# Nanobody mutations against an Oscillospiraceae carbohydrate-binding domain-containing protein

Target: MNITTTSLYNLTSAEVEFSACEDTVKIKVPDHDEGFGIIVKNNATTDGTVIIKGGNSVLAMGDMAVDVKKGSETLINLKDTGRFKNVHGEDAGYIVLNISGVTSSSIELFAFGL

Starting nanobody (both chains are numbered sequentially): EVQLVESGGGLVEAGGSLRLSCVASGLTDDLLAMAWFRQVPGQEREFVSHIFWSDGSTYYADSVKGRFTISRDNAKNAMYLQMNELKPDDTAVYYCAALYFHRDGGNISELEWFWGQGTQVTVSS

Predicted structure:
């Protein structure tokens, strides 16, 4: 599934509309390469994992796995989007996430940029 | 109630330095980030710098990178902006801002900026 980010740059506020995940989620990188975040809501009765795939740029440093606790929200701060951003191939301009350890539709997410 | 009070603005010659402070009250665990923005009258607010509250990661606009440093003091609920090598183009009202989650029925439903009153920085040539 493909999702877009909500830019907070010039907004006073923004409504958070969570999207239920599939096994693979592709997020279009915001105009700012830094200041990108993801709120992950785990609606399952068990803990799960969000794997942020390493990108294919010269800045890539491999995958990052983030534990997401049952019944809670987790903020994922992608400190440097260049590590995860794809610059070549069909996923160019996107960051790719994989959901594991739980049914993917039990994971909801919202992506935003500053 | 979240309240933010800026200080440290003033008049400075080009090449000089200023240190802005923002003291916050009413902070909660739903704080995502704090930031500095600036605005010249008749223009949109411009992002300057922000710091994620969870891990202290910092980010800067390209126009200030290398000259400005954002920092925080959690014990004082304070955020700072050290501005070095100031240029006339840095003249603006500088705003402290805090980004919060709002919840409805226990679920995050909205993100909102809370703003300070602003402090004037004037850089003369």
């Amino acid at each position: 599934m493909n999702i877009t980010t909500t830019s907070l740059y010039n907004l006073t506020s923004a409504e958070v509309e969570f999207s239920a995940c599939e096994d693979t989620v592709k997020i279009k990188v915001p105009d700012h390469d830094e200041g990108f975040g993801i709120i992950v809501k785990n609606n399952a009765t068990t803990d799960g994992t969000v794997i942020i795939k390493g990108g294919n740029s010269v800045l890539a440093m491999g995958d990052m796995a983030v534990d997401v606790k049952k019944g809670s929200e987790t903020l994922i701060n992608l400190k440097d989007t260049g590590r995860f951003k794809n610059v070549h191939g069909e996923d160019a301009g996107y960051i790719v996430l994989n959901i594991s350890g739980v049914t993917s539709s039990s994971i909801e997410l919202f992506a935003f940029g500053l | 109630e979240v309240q933010l009070v800026e200080s440290g603005g003033g008049l400075v010659e080009a090449g000089g330095s200023l240190r802005l402070s923002c003291v916050a009250s009413g902070l909660t665990d739903d704080l995502l980030a704090m930031a500095w923005f600036r605005q010249v009258p008749g223009q949109e607010r411009e992002f300057v710098s922000h710091i994620f509250w969870s891990d202290g990661s910092t980010y800067y606009a390209d126009s200030v990178k290398g000259r400005f440093t954002i920092s925080r003091d959690n014990a004082k609920n304070a955020m700072y902006l050290q501005m070095n090598e100031l240029k006339p183009d840095d003249t603006a009202v500088y705003y402290c801002a805090a980004l919060y989650f709002h919840r409805d029925g226990g679920n995050i439903s909205e993100l909102e900026w809370f703003w300070g009153q602003g402090t004037q920085v004037t850089v003369s040539s």

All structures and outcomes here are computed predictions, untested by experiment.

## 1. S57D and L111F

Binder S57, in CDR2, hydrogen-bonded to target N77 and touched K79. Binder L111, in CDR3, lay against target L8, V16 and F112 and shared a backbone hydrogen bond with A14. The variant was predicted to bind about as strongly as the starting design, which remained the incumbent. D57 added a salt bridge to target K79, while F111 lost target F112, so a gain may have offset a loss.

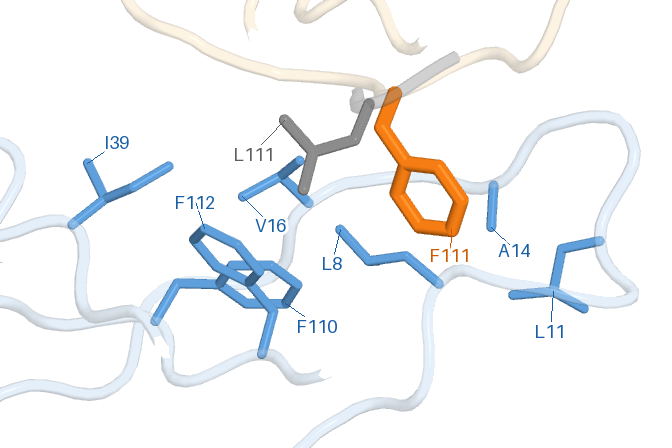
L111F among target L8, V16 and F112, with the old side chain gray, the new one orange and target residues blue. In every panel, a dashed line is a polar contact in that particular model; the description keeps to bonds found in a majority of the models.

## 2. Y59H

Binder Y59, in CDR2, touched target E34, G35 and K79 and hydrogen-bonded to N77 and the K79 backbone. With histidine there, the binder was expected to bind about as strongly, and the incumbent stayed. H59 kept the packing without the hydrogen bonds, suggesting that they contributed little.

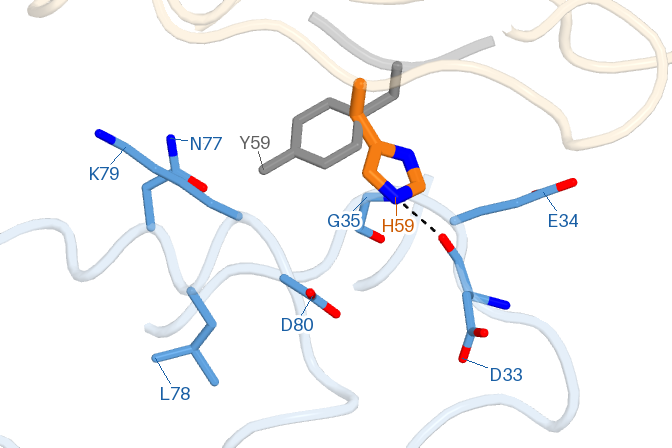
Y59H beside target E34, G35, N77 and K79.

## 3. F52W

Binder F52, in CDR2, rested against target N77. Tryptophan strengthened the predicted interaction, and this variant became the incumbent. W52 reached target L75, F112 and L114 and hydrogen-bonded to N77, although binder S57 lost its own bond there. The larger ring probably covered a hydrophobic patch that phenylalanine had left open.

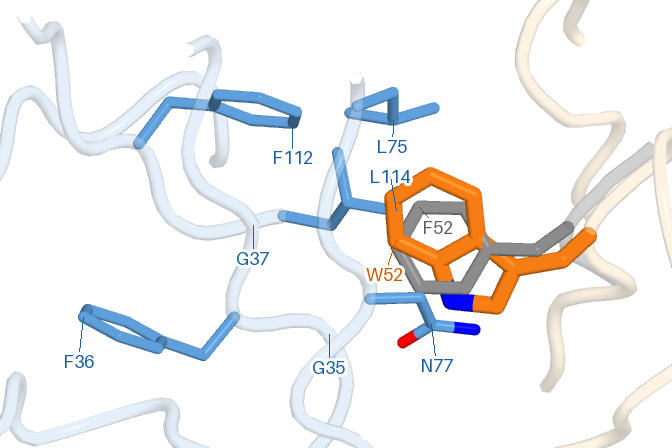
F52W with target L75, N77, F112 and L114.

## 4. S57T and R103F

Binder S57 touched target K79, and binder R103, in CDR3, formed a salt bridge with target E73. The variant was a weaker predicted binder than the incumbent and was dropped. T57 kept its contact, but F103 only grazed target E73. Losing the charge pair was a plausible cause, though neither mutation was tested alone.

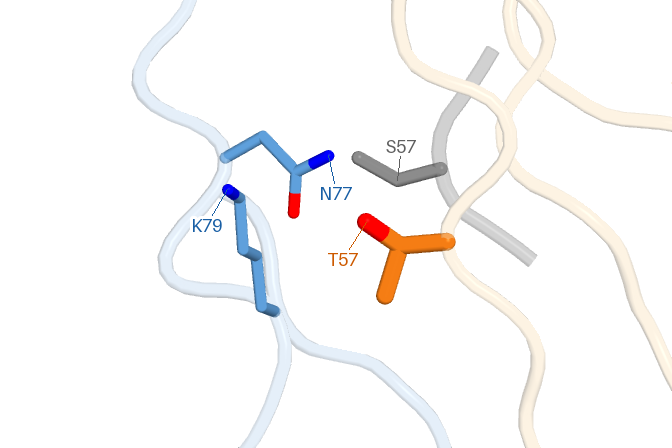
S57T beside target N77 and K79.

## 5. A33V and S109T

Binder A33, in CDR1, scarcely reached target L114, while binder S109, in CDR3, bonded backbone to backbone with target V16. In the modelled complex, the variant bound more favorably and became the incumbent. V33 settled against target L114, and T109 kept the backbone bond. Extra hydrophobic contact may have helped, including a new one between binder F101 and target I39.

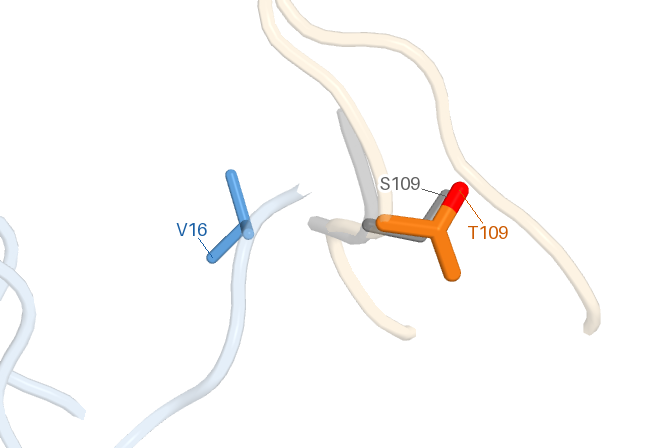
S109T next to target V16.

## 6. L111R

Binder L111 still sat among target L8, V16 and F112. The arginine variant was predicted to bind far less strongly than the incumbent and was discarded. It could not be placed reliably on the target, so its contacts were unknown. A charged side chain was presumably costly in such a hydrophobic site.

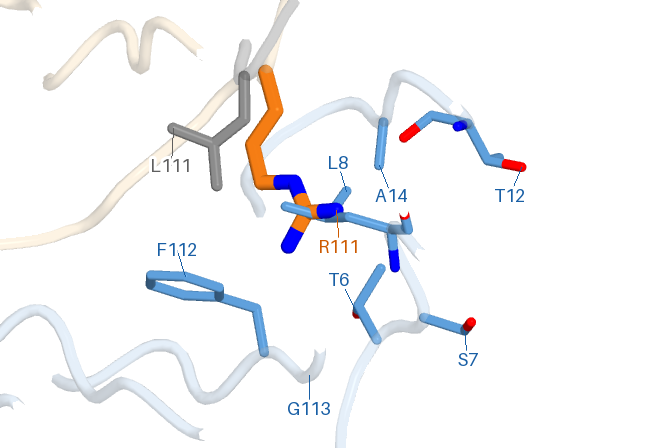
L111R laid onto the earlier design's pose, near target L8, A14 and F112.

## 7. H50S

Binder H50, in CDR2, hydrogen-bonded to the backbone of target E34 and touched L114. With serine substituted, the binder was expected to hold about as strongly, and the incumbent stood. S50 only brushed target E34, but binder D55 gained a hydrogen bond to target N77, perhaps compensating.

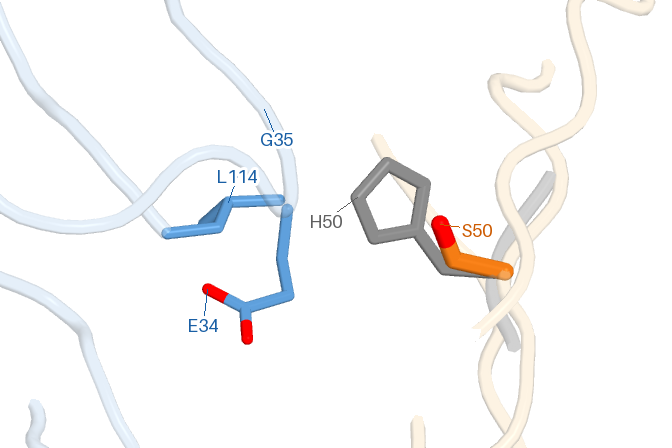
H50S near target E34, G35 and L114.

## 8. L32I, S57D, N107T and T109S

Binder L32, in CDR1, touched target L75 and F112, and binder S57 lay loosely by target N77 and K79. In CDR3, N107 hydrogen-bonded to target K41, and T109 to the target V16 backbone. Together the mutations strengthened the predicted interaction and were carried forward, restoring serine at 109.

D57 hydrogen-bonded to target N77 and pressed against K79, whose positive charge suits an aspartate. I32 kept only target L75, and both CDR3 bonds survived. Binder I108 and L111 also reached target I39, so no single change could take the credit.

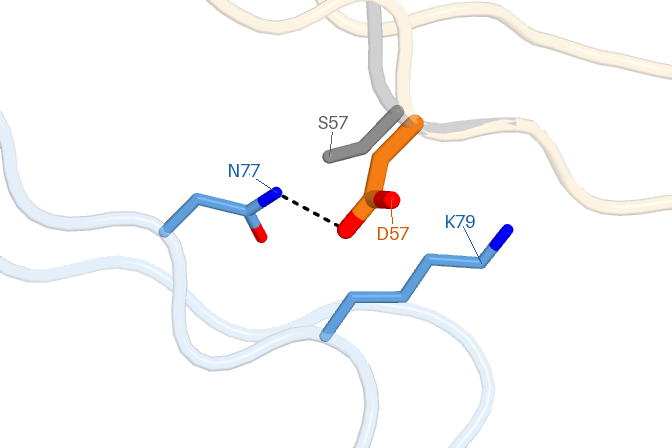
S57D beside target N77 and K79.

## 9. E110K and L111P

Binder E110, in CDR3, skimmed target A14, E15 and V16. Binder L111 touched target L8, V16, I39 and F112 and bonded to the A14 backbone. This variant was a far weaker predicted binder and was rejected. K110 remained peripheral, while P111 lost target V16, I39, F112 and the backbone bond. Proline has no amide hydrogen to donate, making it the likelier culprit.

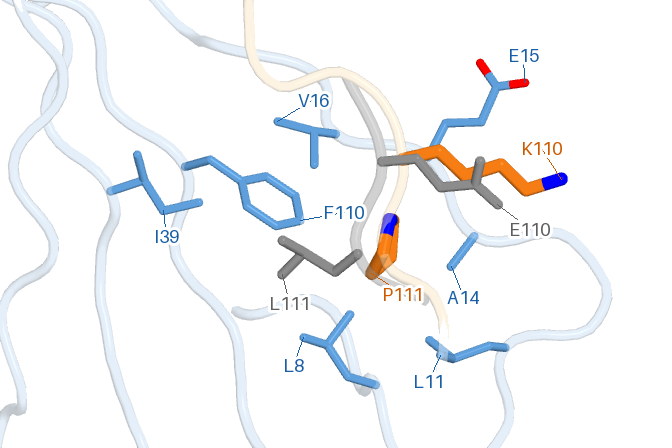
L111P and E110K with target L8, A14, E15 and V16.

## 10. W52Q, Y59N, I108Y and W113F

Binder W52 covered target F36, L75, N77, F112 and L114, and binder Y59 touched target E34. In CDR3, I108 met target V16, I39 and E73, while W113 lay on target L11 and T12 and hydrogen-bonded to the nearby backbone. The modelled variant bound far less favorably and was set aside.

The pose shifted. Q52 kept only target L114, N59 moved to target Y9, Y108 traded target V16 for L75, and F113 lost the hydrogen bonds. Replacing both tryptophans probably removed important anchors.

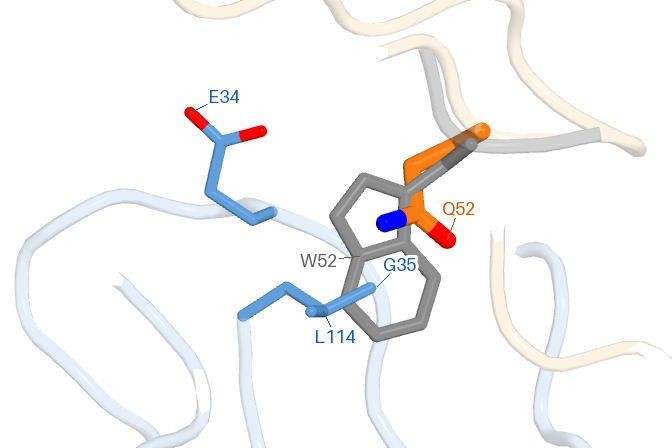
W52Q with target E34, G35 and L114, the old binder laid onto the new pose.

## 11. D57K, R103Y, E110I and E112Y

Binder D57 engaged target N77 and K79, and binder R103 paired with target E73. The CDR3 glutamates, E110 and E112, lightly touched the target loop from S13 to V16. The variant was predicted to bind less strongly, so the incumbent stayed. K57 lost the bond to target N77 and put like charge beside K79, and Y103 lost the salt bridge. These changes probably outweighed Y112's closer contact with target S13, while I110 stayed loose.

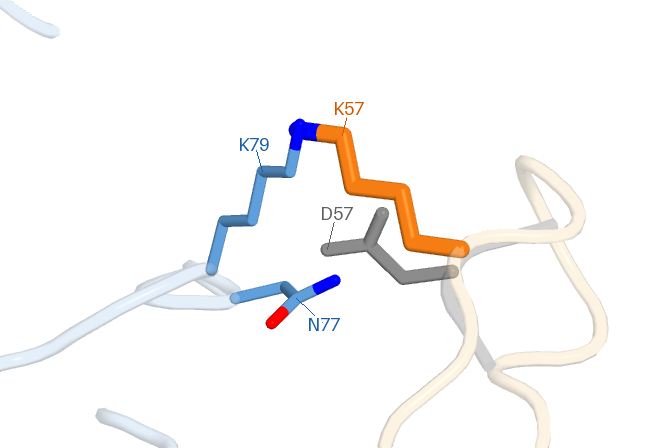
D57K beside target N77 and K79.

## 12. W52N and A97F

Binder W52 spanned the hydrophobic patch around target L75, and binder A97, at the base of CDR3, grazed target L11. So mutated, the binder was expected to bind far less strongly and was not kept. N52 touched and hydrogen-bonded to target N77 alone, while F97 reached target L114. Uncovering the patch was a likely cost, though the bulk at 97 may also have hurt.

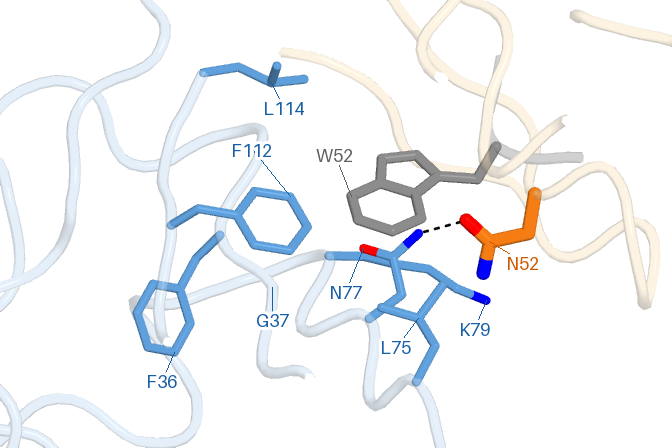
W52N with target F36, L75, N77, F112 and L114.

## 13. Y59K and E112Y

Binder Y59 rested on target E34, and binder E112 brushed target S13. The pair weakened the predicted interaction and was dropped. K59 formed a salt bridge with target E34, and Y112 lay against target S13. Binder framework residue R45, however, lost its hydrogen bonds to target N10, so the local gains may have come with a poorer fit elsewhere.

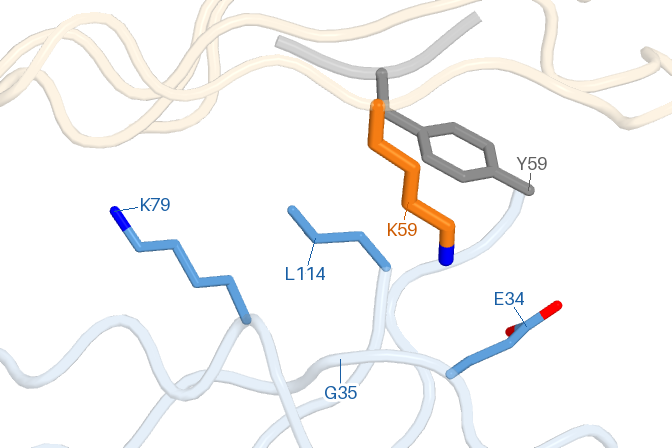
Y59K near target E34, G35 and K79.

## 14. D29R and E112V

Binder D29, in CDR1, had no lasting target contact, and binder E112 only skimmed target S13. The variant was a stronger predicted binder and became the incumbent. R29 and V112 were no more engaged than their predecessors, and contacts elsewhere were both gained and lost. The contacts did not explain the result.

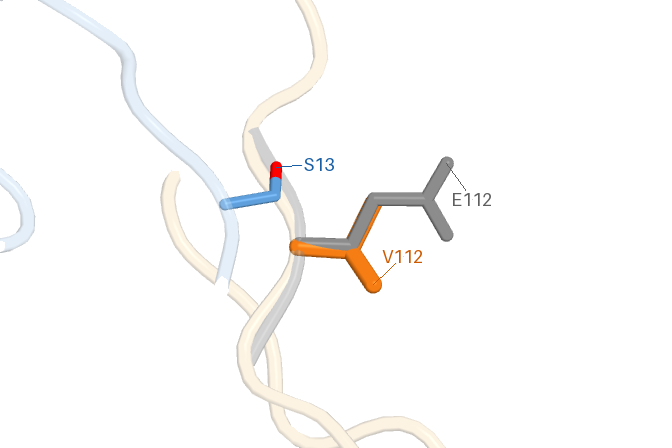
E112V next to target S13.

## 15. D55Y and S109A

Binder D55, in CDR2, hydrogen-bonded to target N77 and formed a salt bridge with K79. Binder S109 bonded to the target V16 backbone. In the model, the variant bound less favorably, and the incumbent held. A109 preserved the backbone bond. Y55 touched target N77 and bonded to the L75 backbone but gave up the charge pair, which probably mattered more.

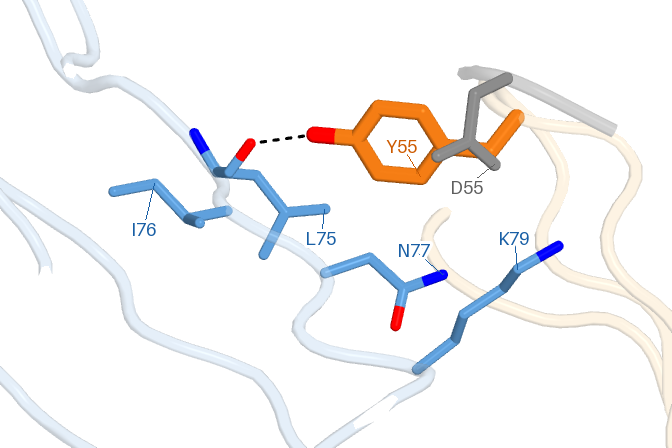
D55Y with target L75, N77 and K79.

## 16. W52L and Y59R

Binder W52 lay across target F36, L75, N77 and F112. Binder Y59 touched target E34 and bonded to the D33 backbone. The variant was predicted to bind far less strongly and was discarded. R59 added backbone hydrogen bonds to target E34 and K79, but L52 reached only target N77 and K79. Leucine, though hydrophobic, was apparently too small to cover the patch.

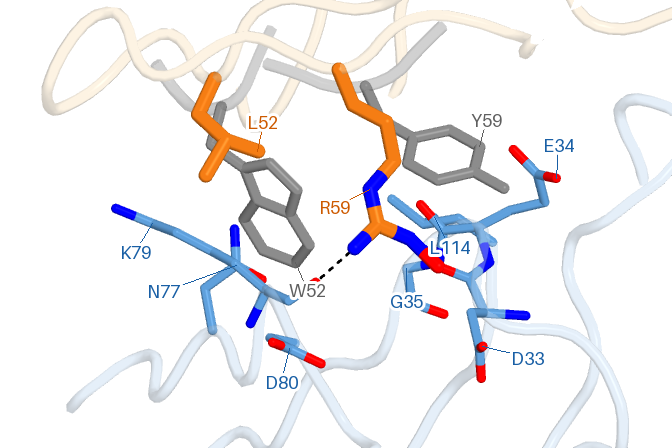
Y59R and W52L near target D33, E34, N77 and K79.

## 17. I32P

Binder I32 leaned on target L75. With proline there, the binder was expected to bind less strongly, and isoleucine was retained. P32 still touched target L75, but binder I108 lost target V16 and F18. Proline's rigid backbone may have disturbed the seating of the loops.

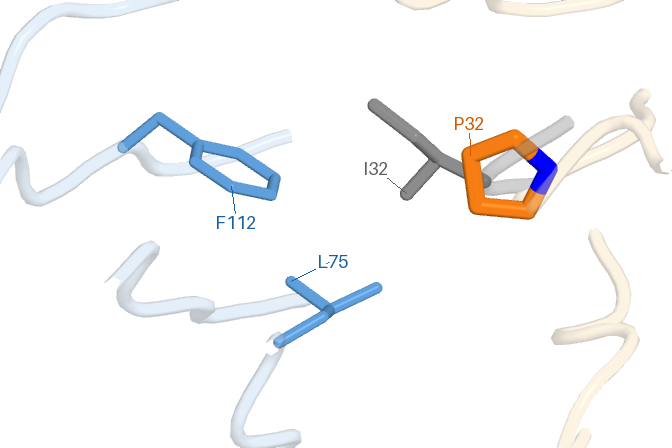
I32P beside target L75 and F112.

## 18. A97S

Binder A97 made glancing contact with target L11. Serine weakened the predicted interaction and was not adopted. S97 had no lasting target contact, and binder R45 and W113 lost hydrogen bonds to target N10 and T12, respectively. A hydroxyl may have fitted poorly beside the target leucine.

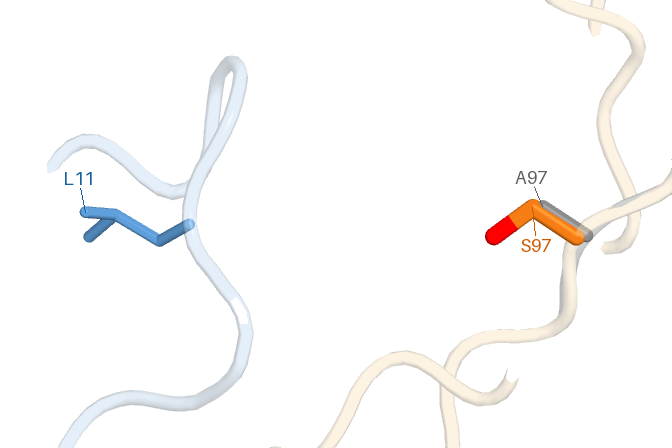
A97S near target L11.

## 19. H50Y and D57T

Binder H50 touched target L114 and bonded to the E34 backbone. Binder D57 hydrogen-bonded to target N77 and formed a salt bridge with K79. The variant was a weaker predicted binder, leaving the incumbent in place. Y50 kept target L114 and bonded to the G35 backbone instead. T57 still touched target K79 but lost both polar interactions, a plausible cause.

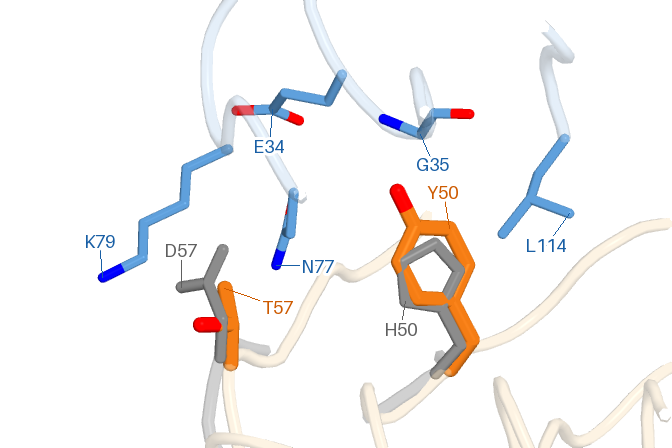
H50Y and D57T with target E34, G35, N77, K79 and L114.

## What this target wants from a binder

Variant 14 was the best overall, carrying D29R, L32I, A33V, F52W, S57D, N107T and E112V. It was predicted to bind far better than the starting design, with a confidently modelled interface.

Final sequence: EVQLVESGGGLVEAGGSLRLSCVASGLTRDLIVMAWFRQVPGQEREFVSHIWWSDGDTYYADSVKGRFTISRDNAKNAMYLQMNELKPDDTAVYYCAALYFHRDGGTISELVWFWGQGTQVTVSS

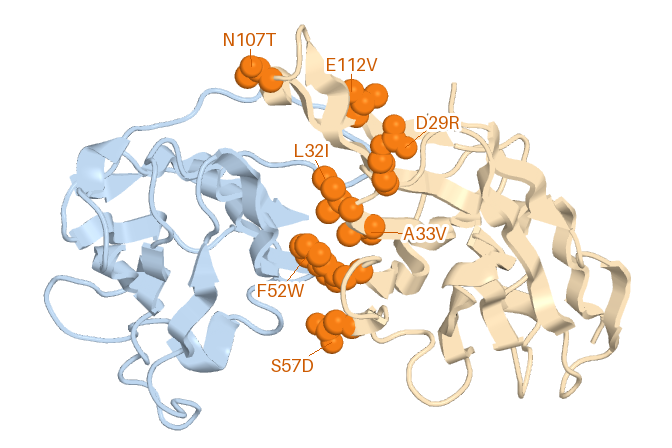
The final complex, target pale blue and binder pale orange, with side chains that differ from the start as orange spheres.

The predictions favor hydrophobic anchors in CDR2 and CDR3. Binder position 52 wants tryptophan over target F36, L75 and F112, supported by I32 and V33 on target L75 and L114. Position 111 suits leucine among target L8, V16, I39, F110 and F112, although phenylalanine appeared tolerable. Binder I108 and W113 flank it, and backbone hydrogen bonds from binder 109, 111 and 113 fasten CDR3 to the target.

Around these anchors, the models favor aspartates at binder 55 and 57 facing target N77 and K79, and arginine at 103 facing target E73, though this evidence came from combined mutations. They also favor preserving the contacts of binder R45 with target N10 and L11. Serine at binder 50 and histidine at 59 were tolerated.

The predictions argue against smaller side chains at binder 52, arginine or proline at 111, proline at 32 and serine at 97. A new salt bridge or hydrogen bond did not by itself guarantee better predicted binding.